Engineer: This site on a NUDIX hydrolase mixes greasy side chains with arginines and exposed backbone, so a binder must cover nonpolar surface without stranding polar groups away from water.

The target is: MRKCIVASGVLVEDGRVLMIWHRKLGVWLYPGGHVEPNETPREAVVREFKEETGLDVEAVGPVYNLGSGEVSDEPMPMAILLETVRYPQETHLHYDLIFRVRRVGGELREGTWMTPEEVERSRTYENVKRIVRLAVALDSVTSGSGTSLSR

The starting minibinder is: NPVARTVRGALDLVPPEAQSAVLFHFAGLYPEIKSEARKEQLKDAVRQVAADPDLPEGVQRAAVLFAGQLISEDFGREVQRVLEQHPGQRRPR

Modelled complex:
């Protein structure tokens, strides 16, 4: 069984998560993909998000401020999951580092905005539903800066 | 306080042993917040976690640690004082 390190990005805007239909798996997922040689998981999620959606994003998350000199903090993923992924021809084991991301540019070319309730009713995995609920809760704390929460 | 309600609701989404990890991410939002009022709401939510007798002692102590590490040393000391005044159980009236 192949073992892969993957990075995923959860983008929340206006209480909705940007989701992609995964043709091979037949489910809705947030964007993500394999970490390639010579890239960090943070860099991988940025690259995969751009490729899959057209958006430029950056990973966000807390740091403990432990770095010094040539050692830097990286944003903490919101979750790390070990996933058994069953493709039609093969099964993979994915070590999935799941980041919150925010948009910093680009233009949306692919993806569907879904509320947590819409994700709950969609064809997807239980862990995806749970991650989406948590991500929307986290985002709701920051989304009220000088604007209405609903319009 | 709507932030305090959101934080508490999110802690309830996970088992007790994962609540500190969720709290870590909420406290870590502080530098992302632009509104001073919203920053104060998050700080109050952290104080409420430290003072909440229905949460595990480890989560209450984590509120102290994360207040200091992710927000400011002065705020960490403030939350420590809150924890010390609420020693693990709320006394009913």
């Amino acid at each position: 069984m192949r073992k892969c390190i993957v990075a995923s990005g959860v983008l929340v805007e206006d209480g909705r998560v940007l989701m992609i239909w995964h043709r091979k798996l037949g489910v809705w997922l947030y964007p993500g993909g394999h970490v390639e040689p010579n890239e960090t998981p943070r860099e991988a999620v940025v690259r995969e998000f751009k490729e899959e959606t057209g958006l430029d994003v950056e990973a966000v998350g807390p740091v403990y401020n432990l770095g010094s000199g040539e050692v830097s903090d990286e944003p903490m993923p919101m979750a790390i999951l070990l996933e058994t992924v069953r493709y039609p021809q093969e099964t993979h084991l994915h070590y999935d580092l799941i980041f919150r991301v925010r948009r910093v540019g680009g233009e949306l070319r692919e993806g569907t905005w879904m509320t947590p309730e819409e994700v709950e009713r969609s064809r997807t995995y239980e862990n995806v539903k749970r991650i989406v609920r948590l991500a929307v809760a986290l985002d709701s704390v920051t989304s009220g800066s000088g604007t209405s929460l609903s319009r | 306080n709507p932030v305090a309600r959101t934080v508490r609701g999110a802690l309830d989404l996970v088992p007790p042993e994962a609540q500190s990890a969720v709290l870590f991410h909420f406290a870590g939002l502080y530098p992302e917040i632009k509104s001073e009022a919203r920053k104060e709401q998050l700080k109050d939510a952290v104080r409420q976690v430290a003072a909440d007798p229905d949460l595990p002692e480890g989560v209450q102590r984590a509120a102290v640690l994360f207040a200091g590490q992710l927000i400011s040393e002065d705020f960490g000391r403030e939350v420590q004082r809150v924890l010390e005044q609420h020693p693990g159980q709320r006394r009913p009236r």

Analyst: Every structure and binding outcome here is computed, and none is measured. Each variant is built on and compared with the reference, the best design so far.

Engineer: Is H25F/S35D in the binder expected to raise or lower affinity?

Analyst: Expected to lower it. H25, on helix 2, touches target P62, M76, M78 and L138 and hydrogen-bonds to the P77 backbone. The variant has no reliable placement. Phenylalanine cannot make that bond, though S35D, at a loop position without steady contact, may contribute.

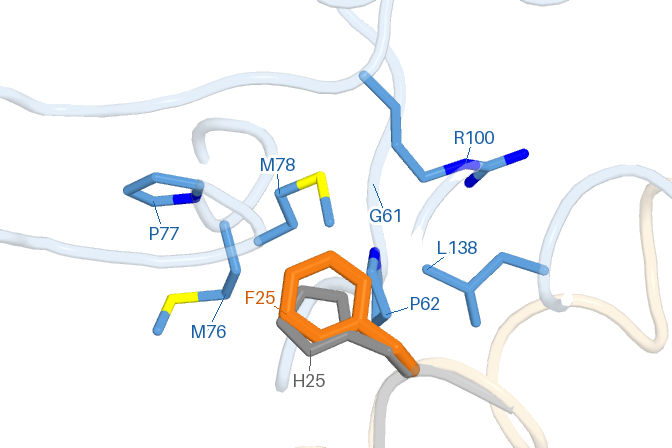
H25F near target P77 and M78, with the old side chain gray, the new orange and target residues blue. Dashes in these pictures mark polar contacts in a single prediction; the text goes by what most predictions agree on, which may be fewer bonds.

Engineer: Briefly, E32H and binding?

Analyst: Predicted to impair it greatly. E32, on helix 2, forms a salt bridge with target R100 and touches T142. Histidine lacks the negative charge, which may explain why no convincing complex emerges.

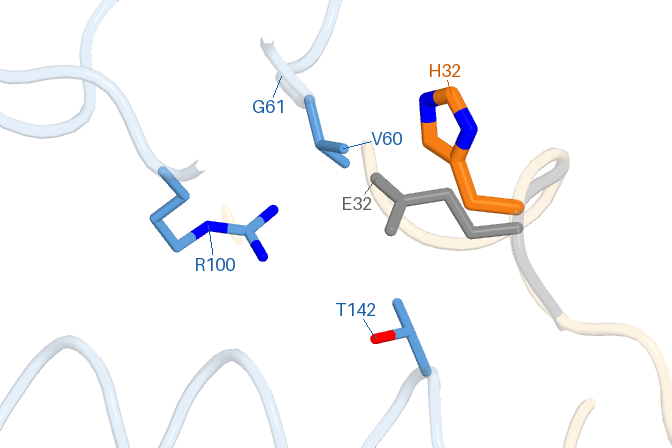
E32H near target R100 and T142.

Engineer: Would H25Q bind more weakly than the reference, or more strongly?

Analyst: More strongly, by prediction, so it becomes the reference. Glutamine leaves target M76 but keeps the P77 hydrogen bond and the other packing. A flexible polar side chain may suit this exposed backbone better than a ring.

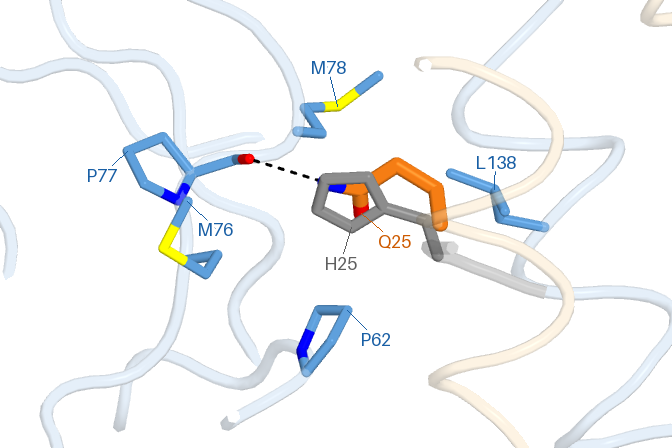
H25Q near target M76, P77 and M78.

Engineer: Should F24V/I33S enhance or reduce affinity?

Analyst: A large reduction is expected, with no dependable pose. F24, on helix 2, covers target P62, Y64 and M76, while binder loop residue I33 meets target T142. Both mutations remove nonpolar bulk, so either could be responsible.

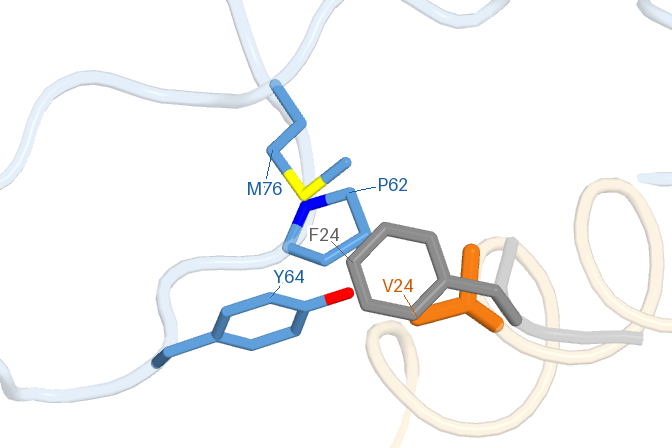
F24V near target P62, Y64 and M76.

Engineer: What does E32V do to binding?

Analyst: It severely impairs predicted binding and leaves the placement uncertain. Valine cannot pair with target R100, again suggesting that the charge matters.

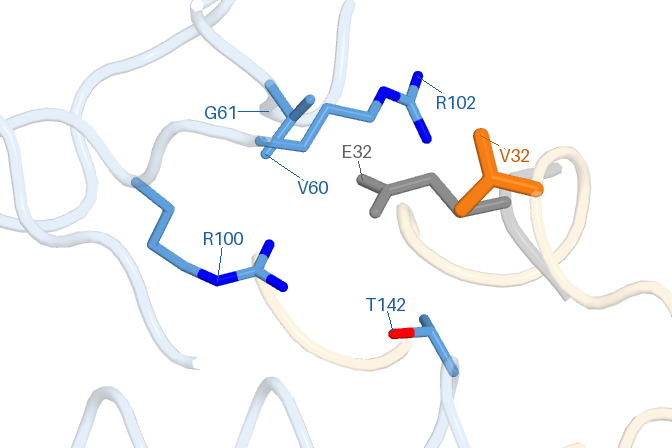
E32V near target R100 and T142.

Engineer: Would V3L/F24Y be weaker or stronger?

Analyst: Much weaker, the predictions say, with no settled pose. V3, on helix 1, touches target V141. Leucine adds bulk there, while tyrosine adds a hydroxyl to the ring against target P62, Y64 and M76. Either might fit poorly.

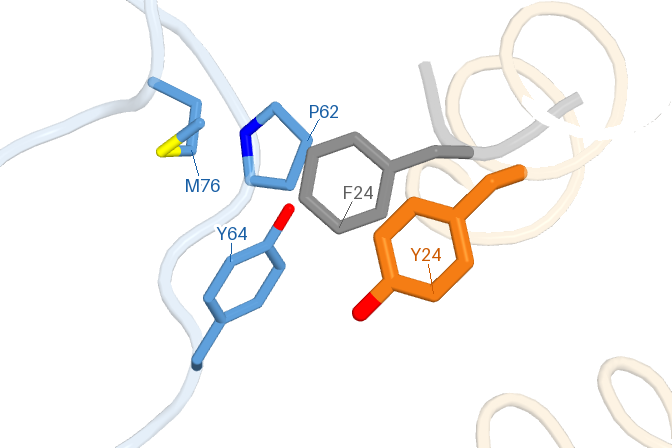
F24Y near target P62, Y64 and M76.

Engineer: Is L29Q expected to enhance affinity or reduce it?

Analyst: Expected to reduce it sharply. L29, on helix 2, lies against target L138, V141 and T142. Burying an amide on that largely nonpolar patch is probably costly, and the variant finds no clear position.

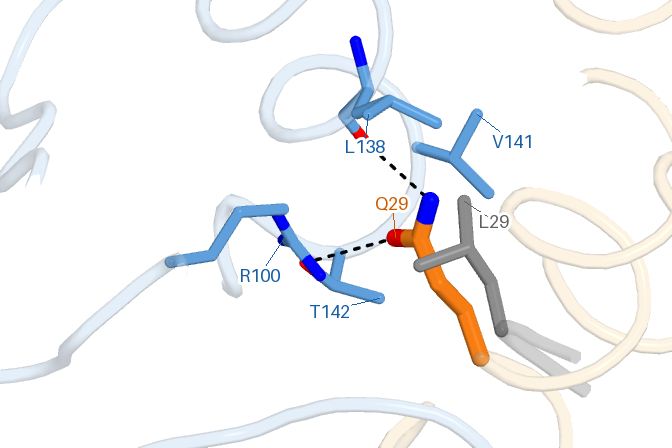
L29Q near target L138, V141 and T142.

Engineer: And the effect of R38L/Q69R?

Analyst: Modelled binding is badly impaired, and the pose is unresolved. In the reference, R38 on helix 3 touches target V141, and Q69 on helix 4 hydrogen-bonds to the backbone of target Y64. Disturbing either could account for the loss.

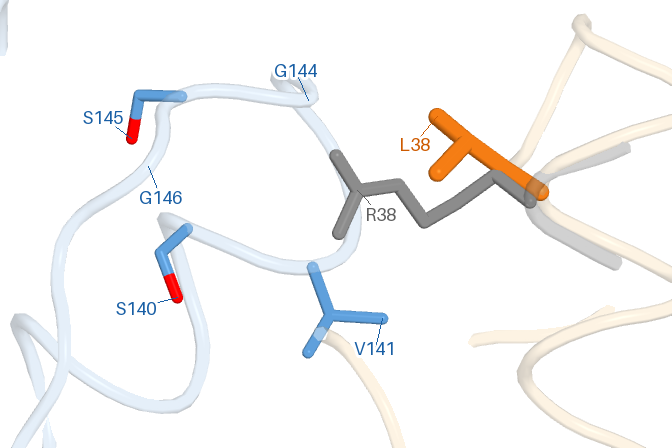
R38L near target S140 and V141.

Engineer: Would Q25H/A27V weaken or strengthen binding?

Analyst: It is predicted to weaken it greatly, with no trustworthy pose. Q25H undoes the earlier gain beside target P77. Yet the starting design docks with histidine, so A27V probably contributes. A27 has no steady target contact, but branched valine might strain helix 2.

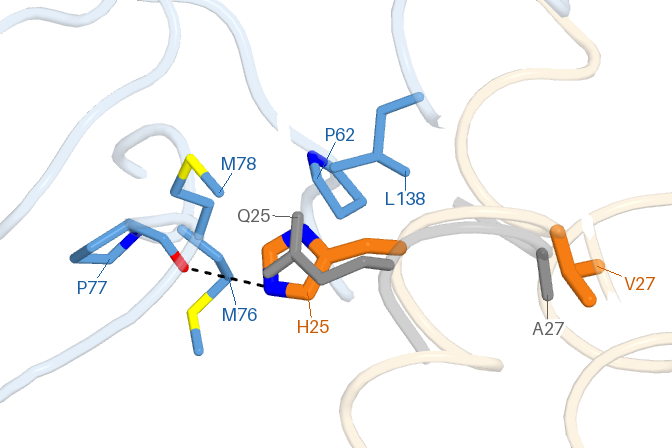
Q25H/A27V with target P62, P77 and M78.

Engineer: Should affinity rise or fall with E32S?

Analyst: It is expected to fall steeply. Short, neutral serine loses the bridge to target R100 and only grazes T142. Binder I33 also leaves T142, and a new contact between binder V22 and target L134 apparently cannot compensate.

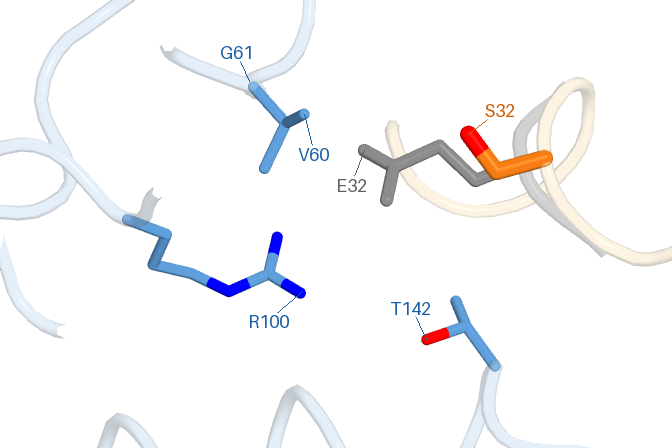
E32S near target R100 and T142.

Engineer: Briefly, V14W/I33L and binding?

Analyst: Predicted to improve it, and both carry forward. Binder loop residue V14 has no steady contact, whereas tryptophan reaches target R130 and L134. L33 keeps target T142 and adds V141. Binder R38 also gains a hydrogen bond to the V141 backbone and contact with target G144. Broader coverage plausibly helps, but neither mutation is isolated.

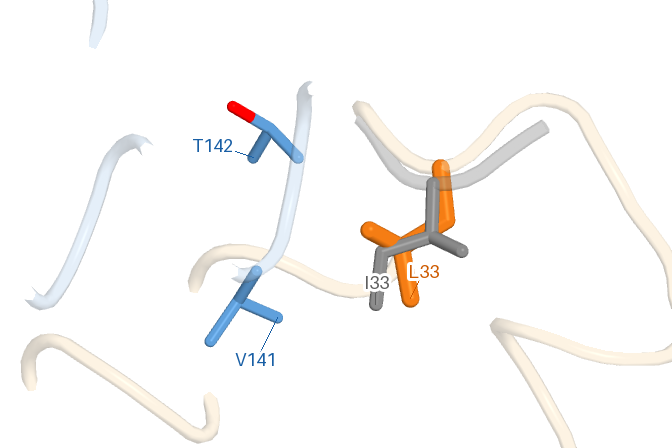
I33L near target V141 and T142.

Engineer: Would V3T/F26V bind less tightly than this reference, or more?

Analyst: Far less tightly, by prediction, with no reliable docking. F26, on helix 2, spans target L134, A137, L138 and V141, probably beyond valine's reach. Threonine also brings a hydroxyl to a position facing V141, so the cause may be shared.

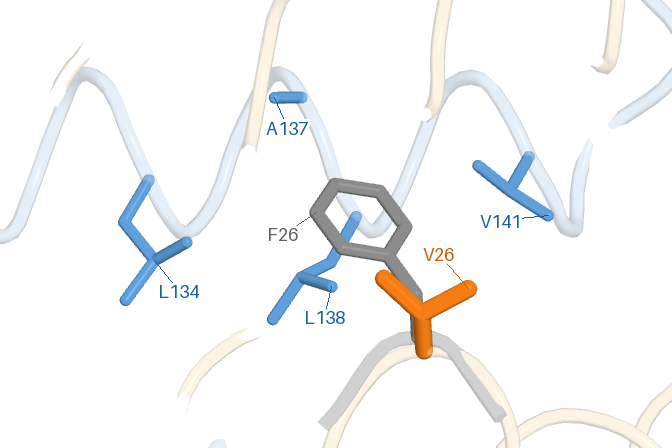
F26V near target L134, A137, L138 and V141.

Engineer: Is F26H/E32D likely to enhance or reduce affinity?

Analyst: A large reduction is expected, and the pose is uncertain. Histidine brings polarity to the nonpolar patch under binder F26. Aspartate keeps the charge but may be too short to reach target R100. Their effects cannot be separated.

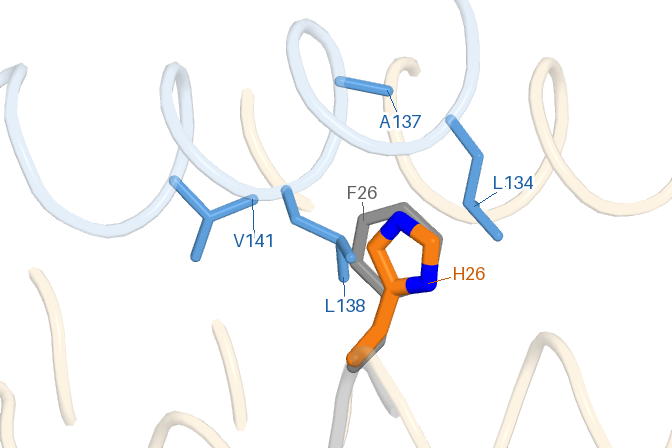
F26H, laid onto the earlier design's pose, near target L134, L138 and V141.

Engineer: How does L33V affect binding?

Analyst: It impairs predicted binding. Valine keeps target T142 but loses V141, suggesting that reach matters. Elsewhere, binder L42 picks up V141, while binder E32 slips off T142.

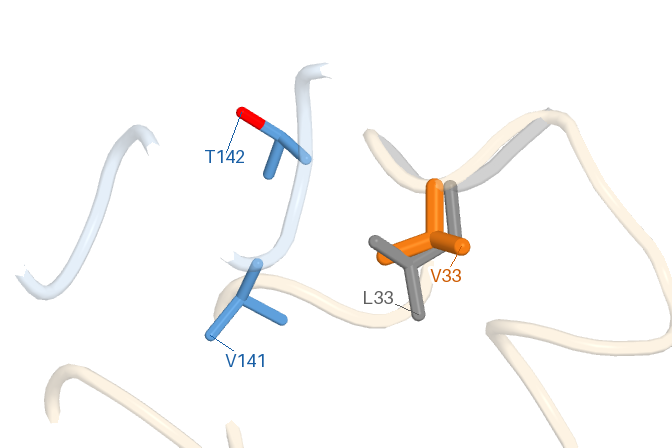
L33V near target V141 and T142.

Engineer: Would L13Q/P15E be weaker or stronger?

Analyst: Stronger in the predictions, making it the reference. Q13, on helix 1, keeps that position's backbone hydrogen bond to target R130 and adds contact with R133. In the following binder loop, P15 only brushes R130, whereas E15 forms a salt bridge with it. Polar partners plausibly suit these arginines, though either mutation could supply the gain.

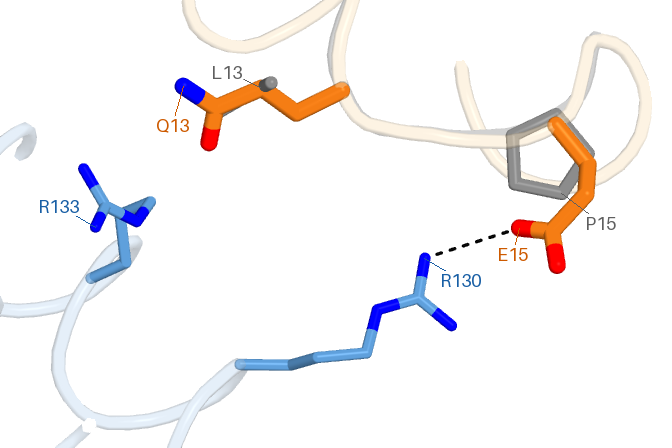
L13Q/P15E near target R130 and R133.

Engineer: Is V3L alone expected to raise or lower affinity?

Analyst: Expected to lower it greatly. Both valine and leucine touch target V141, so the contacts do not explain this. It does caution against blaming F24Y for the earlier paired result.

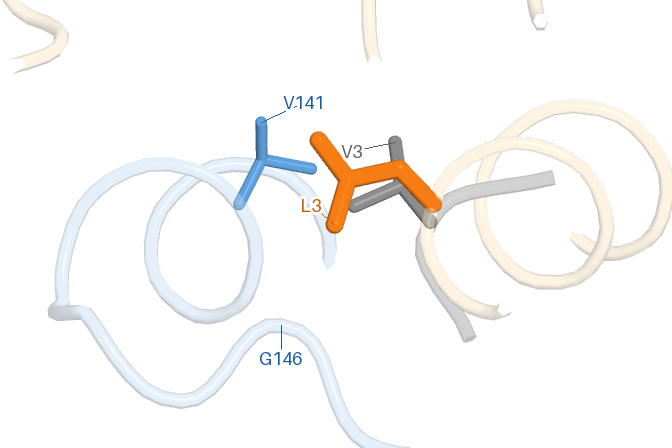
V3L near target V141 and G146.

Engineer: What about E32T/R38S and binding?

Analyst: Predicted to impair it severely. Threonine loses target V60 and the R100 salt bridge, and scarcely reaches T142. Serine loses arginine's hydrogen bonds to the backbone of target S140 and V141. Both losses may matter.

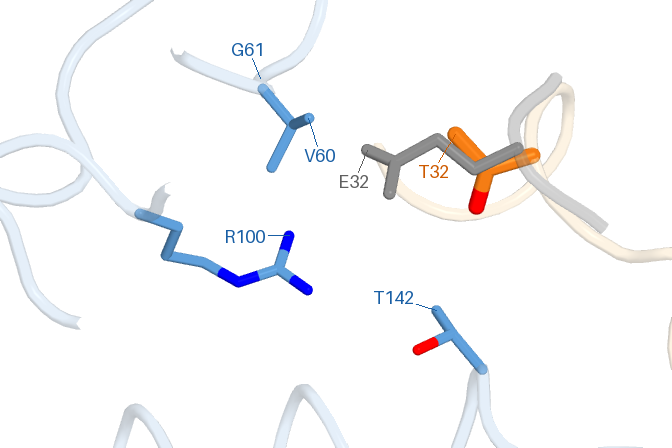
E32T near target V60, R100 and T142.

Engineer: Which design comes out best overall?

Analyst: The one carrying L13Q/V14W/P15E/H25Q/I33L. It is predicted to bind far better than the start, with a confidently modelled interface.

Its sequence is: NPVARTVRGALDQWEPEAQSAVLFQFAGLYPELKSEARKEQLKDAVRQVAADPDLPEGVQRAAVLFAGQLISEDFGREVQRVLEQHPGQRRPR

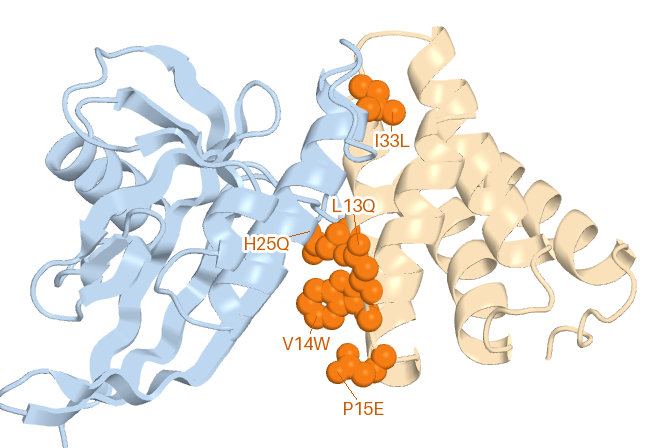
The final complex, with the target pale blue, the binder pale orange and side chains changed from the start as orange spheres.

Engineer: So what does this target want from a binder?

Analyst: The predictions favor nonpolar coverage of the target helix around L138 and V141 by binder F26, L29 and L33, with F24 against target P62, Y64 and M76. They favor glutamate at binder position 32 opposite target R100, glutamine at 25 and valine over leucine at 3. In the final model, Q25 touches target M78 and L138 without the P77 hydrogen bond, so the reason for its advantage remains uncertain.

They also favor binder Q13, W14 and E15 around target R130, R133 and L134, and keeping binder R38 beside the target backbone. Those preferences, like the ones for F24 and F26, rest on paired mutations. The clearest things to avoid are removing the charge at binder position 32, making 29 polar, enlarging 3 and shortening 33.